# Side chains at the interface of a nanobody and a Bdellovibrio toxin

The target was a toxin from Bdellovibrio, or possibly one domain of it: MKRINADKNRKIQRERGHSIEEVVTEGVLLDVRANPKYPKQFVEIYFFKDYVWAVVTAEDPERYITMYKSRKLKKEYGL

The starting binder was a 122-residue nanobody: QVQLVESGGGSVQAGGSLRLSCAASGSGTIDDLFGWYRQAPGKQRELVAAIRDGWRTAYADFVKGRFTISRDNAKNTVYLQMNSLKPEDTAVYYCKAINQDLYIMFISNHYWGQGTQVTVSS

Predicted structure:
């Protein structure tokens, strides 16, 4: 599993109601997209608990950066 | 490298059923997440269903309980059972695999099958 900054992870869980660990372990991965602004960053797209989540990751080192729900992606995937 | 081969497409009348199969083979991690997409002429490719761990699933809204995705891990095969087919389901159906270990495998190397045609006449 990729590293997660502990303070960031707690903040996400408080503010969004779920941890990155929950989403990436329990969610259904739909897609992975490169971030054209940050070439070593990627967006993993999950369906979890009736929402579509964007989980931002990086290489070097391998880590989760942040996570957010996306109404735009939910509409895009027709979910 | 993973290779995906779809089968089970064909022509049916509206209200009919088809079962699509997607056999995965190759030297990569082949138990990665699997999904079905479709593309009708002149339209963008769109998600139909995705599956993880053989039981966690996601379905596009248009499916409305008509299709069921399933996976046989022993055969490395993913199925799409399509019931109550409508003319608007006419499309090429593609199987997709995604490697969960994105940092070791090339992320741009999403694996797609060649597609299988489904034609539903009214």
């Amino acid at each position: 599993m990729k590293r997660i900054n502990a303070d960031k992870n707690r903040k996400i869980q408080r503010e969004r109601g779920h941890s990155i660990e929950e989403v990436v372990t329990e969610g259904v991965l739909l897609d992975v997209r490169a971030n054209p602004k940050y070439p070593k960053q990627f967006v993993e797209i999950y369906f979890f608990k009736d929402y579509v989540w964007a989980v931002v990751t990086a290489e070097d080192p391998e880590r989760y950066i942040t996570m957010y729900k996306s109404r735009k992606l939910k509409k895009e995937y027709g979910l | 490298q993973v290779q995906l081969v779809e089968s089970g497409g064909g022509s049916v009348q509206a209200g009919g059923s088809l079962r699509l199969s997607c056999a995965a083979s190759g030297s990569g991690t082949i138990d990665d997440l699997f999904g079905w997409y479709r593309q009708a002429p002149g339209k963008q490719r769109e998600l139909v269903a995705a599956i993880r761990d053989g039981w966690r699933t996601a379905y596009a809204d248009f499916v409305k309980g008509r299709f069921t995705i399933s996976r046989d891990n022993a055969k490395n095969t993913v199925y799409l059972q399509m019931n109550s087919l409508k003319p608007e389901d006419t499309a090429v159906y593609y199987c997709k695999a995604i490697n969960q270990d994105l940092y070791i495998m090339f992320i741009s190397n999403h694996y797609w099958g060649q597609g299988t045609q489904v034609t539903v006449s009214s």

The site centered on the target's strand from Val28 to Val32, flanked by helical residues Val24 to Glu26, neighboring strands and both chain ends. Initially, the binder's CDR2 met the helix, while CDR1, CDR3 and framework residue Tyr37 met the strand. Framework residues Leu47 and Asp61 held the target's C-terminal end. Numbering is sequential along each chain and follows no antibody scheme.

All structures and binding outcomes here are a model's in silico predictions, not measurements. Each step modified the best design so far and was compared with it.

Step 1. D53N, in CDR2, was predicted to be very damaging. The binder's Asp53 had no stable contact with the target, yet swapping its carboxylate for an amide left the model unable to place the binder reliably. The contacts did not explain this, though the charge may have helped organize the loop. The starting design was kept.

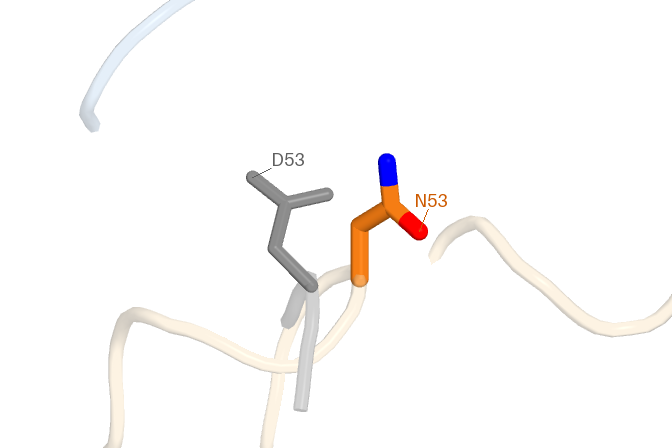
D53N with the variant laid onto the earlier pose, the old side chain gray and the new one orange; target residues, blue in these close-ups, are too distant to appear. These views use one predicted model apiece and draw its polar contacts as dashes; the text counts only contacts that most of the models share.

Step 2. I98N and S108I, both in CDR3, were strongly disfavored by the calculation. The binder's Ile98 had rested against the target's Leu29 and Asp31, while Ser108 had no lasting partner. No trustworthy complex emerged. A polar amide would be a poor cover for leucine, but this step could not separate the two substitutions, and both were dropped.

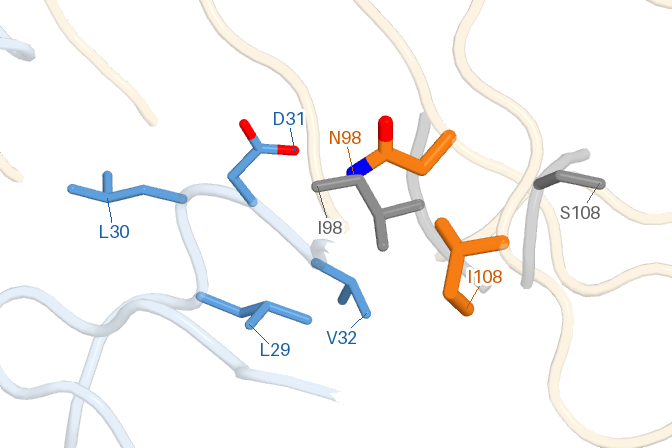
I98N and S108I with target residues Leu29, Leu30, Asp31 and Val32.

Step 3. F106L and I107K, in CDR3, were predicted to be tolerated, with little net change. The binder's Leu106 reached the target's Glu62, where phenylalanine had made no regular contact. Lys107 gave up the isoleucine's faint touch on the target's Phe42 and Glu59. The starting design remained the best so far.

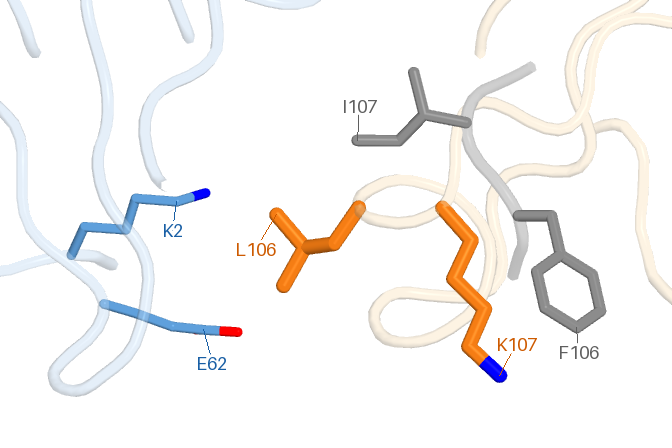
F106L and I107K with target residues Lys2 and Glu62, the old binder laid onto the new pose.

Step 4. T57S in CDR2 and L102M in CDR3 made a much poorer predicted binder. Thr57 had only grazed the target's Val28 and Phe47, and Leu102 had no persistent contact. Both substitutions were conservative, although each removed a side-chain branch. Such sparse contacts did not explain why the binding pose became uncertain. Neither was kept.

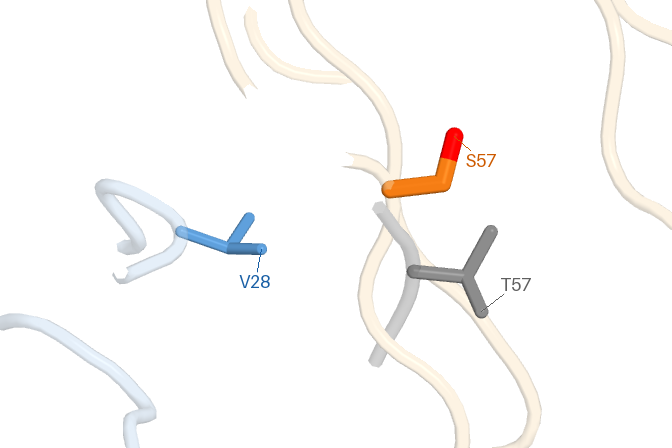
T57S beside the target's Val28.

Step 5. F106L and H110Q, in CDR3, were predicted to improve binding. Leu106 now lay against the target's Val32 and Glu44, and Gln110 preserved the histidine's backbone hydrogen bond and side-chain contact with Val32. The binder's Lys96 gained a hydrogen bond to the target's Leu30 backbone, while Met105 and Ile107 reached the target's Phe42 and Arg33, respectively. The loop appeared to settle more closely, though neither substitution was tested alone. This became the best design so far.

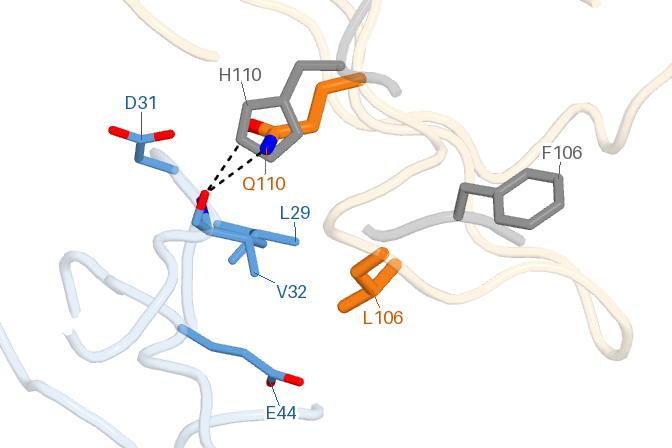
F106L and H110Q with target residues Leu29, Asp31, Val32 and Glu44, the old binder laid onto the new pose.

Step 6. I51P in CDR2 and L106Q in CDR3 were expected to hurt badly. Ile51 had just brushed the target's Val28, and Leu106 had covered Val32 and Glu44. The variant could not be positioned with confidence. Proline removes a backbone hydrogen-bond donor and glutamine makes a greasy contact polar, so either could have been responsible. The pair was discarded.

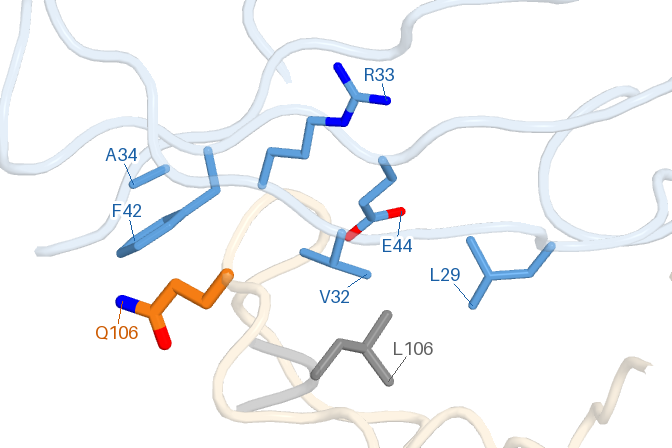
L106Q near the target's Leu29, Val32, Arg33, Ala34, Phe42 and Glu44, with the variant laid onto the earlier pose.

Step 7. L33V in CDR1 and I98P in CDR3 were predicted to impair binding severely. Both original residues had leaned on the target's Leu29. The shorter Val33 hardly reached it, while Pro98 kept that contact but lost Asp31. The pose shifted, and the binder's Lys96, Met105 and Leu106 lost links to the target's Leu30, Phe42 and Glu44, respectively. A looser fit around Leu29 may have unsettled the interface. Neither substitution went forward.

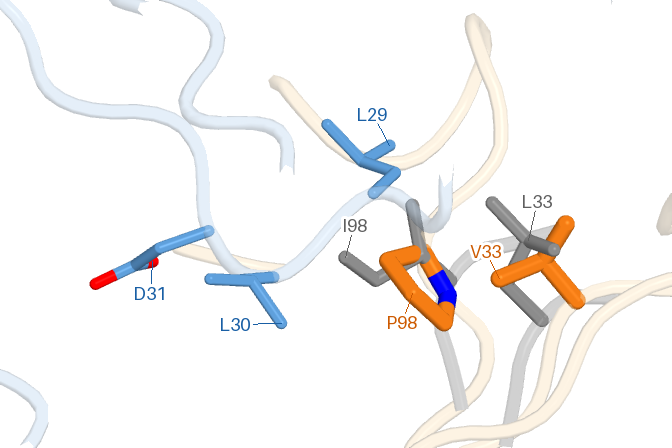
I98P and L33V with the target's Leu29, Leu30 and Asp31.

Step 8. The calculation heavily disfavored A58I in CDR2 combined with K96F in CDR3. Ala58 had sat against the target's Phe47, and Lys96 had both hydrogen-bonded to the Leu30 backbone and formed a salt bridge with Asp31. Phenylalanine can supply neither polar interaction, and isoleucine may have crowded a space suited to alanine. No reliable pose was found, and both were dropped.

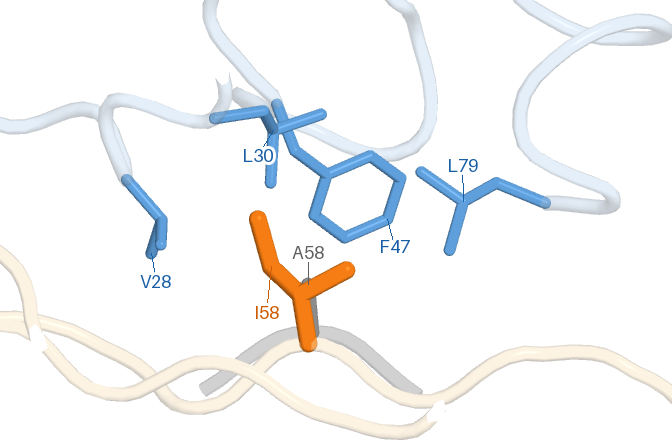
A58I among target residues Val28, Leu30, Phe47 and Leu79, with the variant laid onto the earlier pose.

Step 9. R52F and R56N, in CDR2, gave a far poorer predicted binder. Arg52 had hydrogen-bonded to the backbone of the target's Val24, Thr25 and Gly27, whereas Phe52 merely rested on Gly27 and Val28. Asn56 exchanged the arginine's salt bridge with the target's Glu26 for a hydrogen bond to that residue's backbone. Carbonyls at a helix end suit a positively charged donor, a role an aromatic ring cannot fill. The pair was set aside.

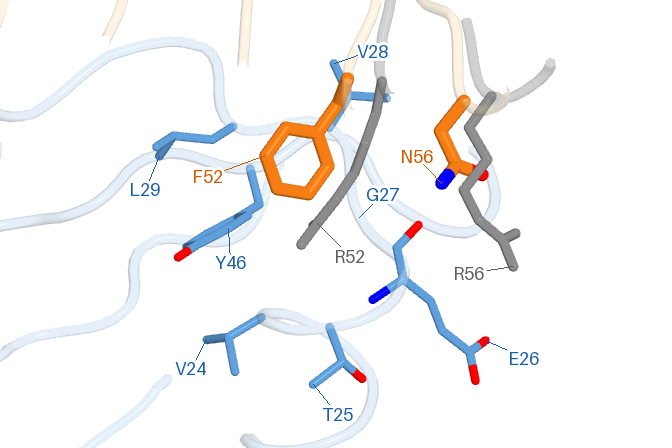
R52F and R56N with the target's Val24 through Leu29 and Tyr46.

Step 10. R52Q and A58P, also in CDR2, were predicted to be highly damaging. The model found no convincing arrangement for this variant. Glutamine can donate hydrogen bonds, but lacks the reach and charge Arg52 had brought to the target's backbone. Proline also constrained the binder's chain where Ala58 had met the target's Phe47. Either could have mattered, and neither was retained.

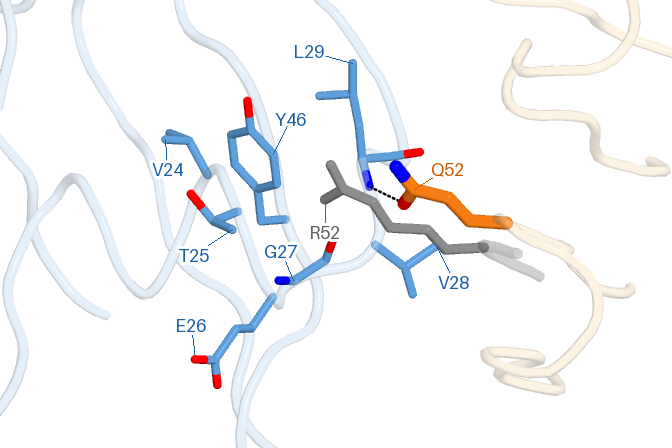
R52Q with the target's Val24 through Leu29 and Tyr46.

Step 11. T57A alone, in CDR2, was expected to hurt greatly. Despite Thr57's marginal contact with the target's Val28 and Phe47, its replacement left the pose unresolved. Alanine, like the serine in step 4, lacks threonine's branched shape, which may have supported the binder's local backbone. The step 5 design remained the best so far.

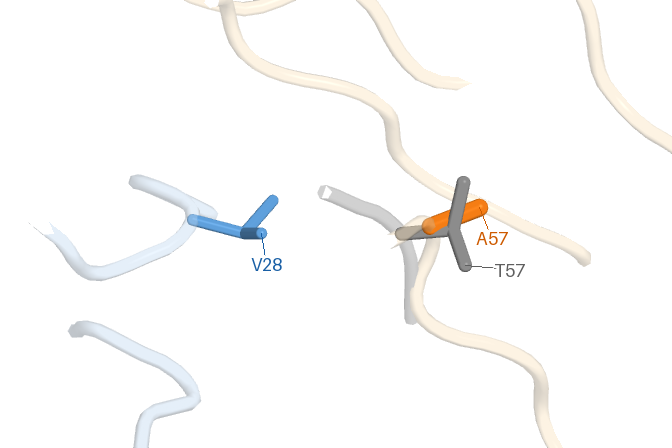
T57A beside the target's Val28, with the variant laid onto the earlier pose.

Step 12. D32L in CDR1 and R56N in CDR2 were predicted to be advantageous. The binder's residue 32 had no consistent target contact before or after. Asn56 gave up the salt bridge and only skimmed the target's Glu26 and Val28, while Arg52 gained contact with Glu26. The contacts did not clearly explain the gain, but the salt bridge looked dispensable, pointing to R52F as the likelier problem in step 9. Both substitutions were carried forward.

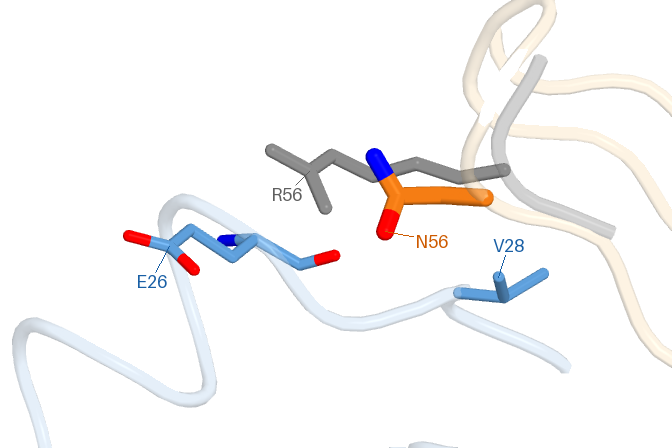
R56N with the target's Glu26 and Val28.

Step 13. L33D in CDR1 and A50V in CDR2 were predicted to impair binding sharply. Val50 made fuller contact with the target's Val28 and Leu30 than alanine had. However, Asp33 scarcely met the target's Leu29, where leucine had covered both it and Val28. The binder's Arg52 also lost contact with the target's Glu26, whose backbone now bonded to Asn56. Placing a charge beside a hydrophobic patch was a plausible cost, though it was not isolated. Both were dropped.

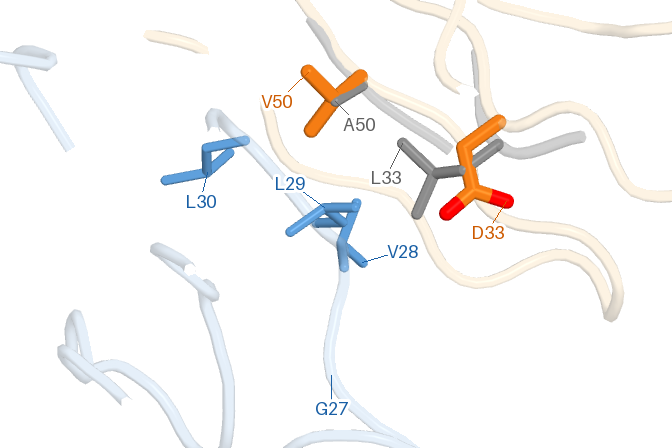
A50V and L33D with the target's Gly27, Val28, Leu29 and Leu30.

Step 14. S108I alone, in CDR3, was favored by the calculation. Where serine had no lasting contact, isoleucine nestled against the target's Leu29, Val32 and Glu44, probably burying more nonpolar surface. The binder's Ile98 gained contact with the target's Leu30, and Gln100 reached Leu29 and hydrogen-bonded to Tyr46. In exchange, the binder's Arg52, Leu106 and Ile107 released the target's Val28, Val32 and Arg33, respectively. This became the best design so far, casting suspicion on I98N in step 2, although the background there differed.

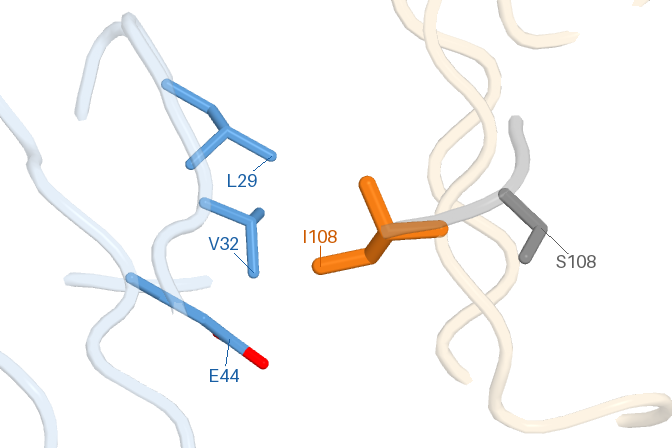
S108I with target residues Leu29, Val32 and Glu44, the old binder laid onto the new pose.

Step 15. R52S in CDR2 and L102Y in CDR3 were predicted to do major damage. Ser52 touched the target's Val28 but made none of the arginine's backbone hydrogen bonds. Leu102 had by now settled against the target's Val24 and Thr25, with a main-chain hydrogen bond to Met1, whereas Tyr102 only brushed Lys2. The binder's Leu47, Ile98 and Gln100 also lost contacts with the target's central strand. Two holds on the helix had gone at once, and the pair was discarded.

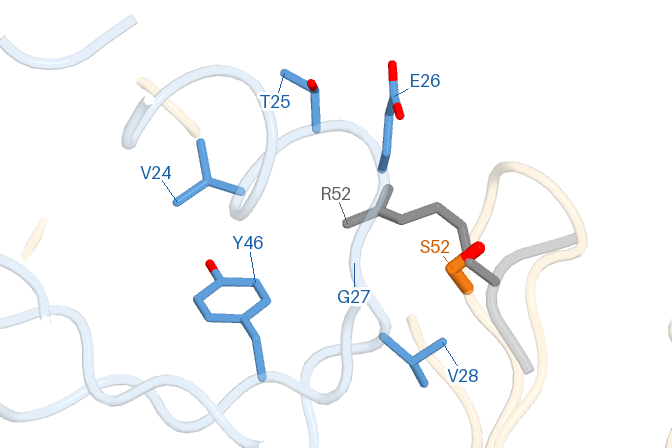
R52S with the target's Val24 through Val28 and Tyr46.

Step 16. I107K alone, in CDR3, was expected to hurt, though less than the other setbacks. Ile107 no longer had a regular target contact. Lysine approached the target's Glu59 without forming a salt bridge, and the binder's Leu106 lost its contact with the target's Met1. Because I107K was tolerated alongside F106L in step 3, its cost probably depended on the loop's arrangement. Isoleucine stayed.

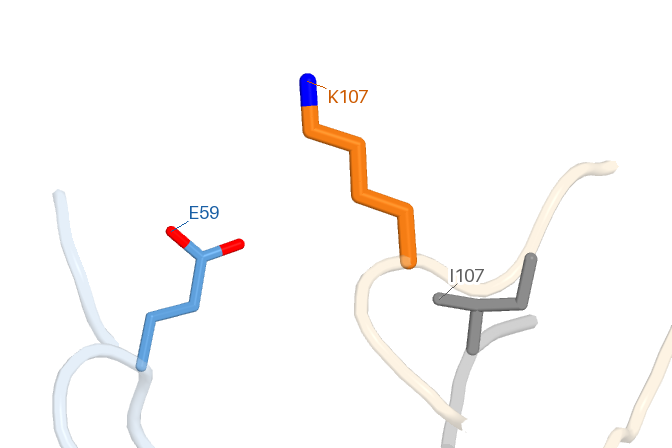
I107K near the target's Glu59.

Step 17. L102Y alone, in CDR3, produced a much poorer predicted binder. Tyrosine lost the main-chain bond to the target's Met1 and made only glancing contact with Lys2, Val24 and Thr25. The binder's Leu47, Leu106 and Ile108 also slipped off the target's Leu30, Met1 and Leu29, respectively. The large, rigid ring apparently fitted less well than leucine and could by itself account for a large drop like that in step 15. It was not kept.

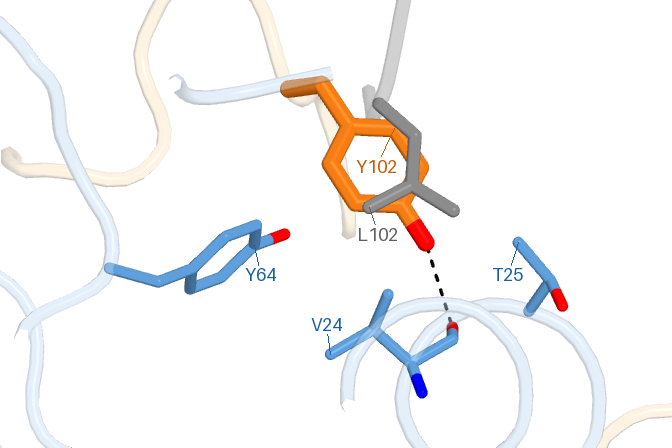
L102Y with the target's Val24, Thr25 and Tyr64.

The best design overall came from step 14 and carried D32L, R56N, F106L, S108I and H110Q. It was a far better predicted binder than the starting design, with a confidently modelled interface.

Its sequence was: QVQLVESGGGSVQAGGSLRLSCAASGSGTIDLLFGWYRQAPGKQRELVAAIRDGWNTAYADFVKGRFTISRDNAKNTVYLQMNSLKPEDTAVYYCKAINQDLYIMLIINQYWGQGTQVTVSS

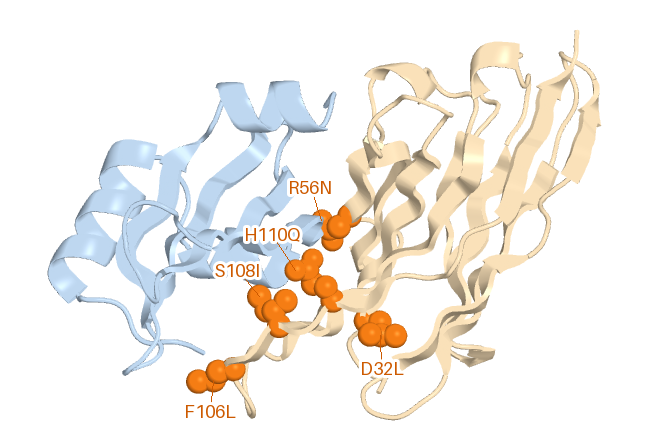
The final complex, with the target pale blue, the binder pale orange and side chains that differ from the start shown as orange spheres.

For this target, the predictions favored aliphatic cover over the central strand, with the binder's Leu33, Ile98 and Ile108 around the target's Leu29. Polar anchors accompanied that cover: the binder's Tyr37 and Lys96 bonded to the target's Leu30 backbone, and Lys96 paired with Asp31. At the target's helix, the predictions favored a long, charged donor at binder position 52 and leucine at 102, with Gln100 linking the target's Val24 and Tyr46. The binder's small Ala58 met the target's Phe47, Leu106 met Met1, and Leu47 and Asp61 held the C-terminal end.

The clearest binder substitutions to avoid, each disfavored alone, were tyrosine at 102, asparagine at 53, alanine at 57 and, in the final loop, lysine at 107. Evidence from paired substitutions also argued, less firmly, against replacing Arg52 or Lys96, shortening or polarizing the side chains around the target's Leu29, and introducing prolines near the interface.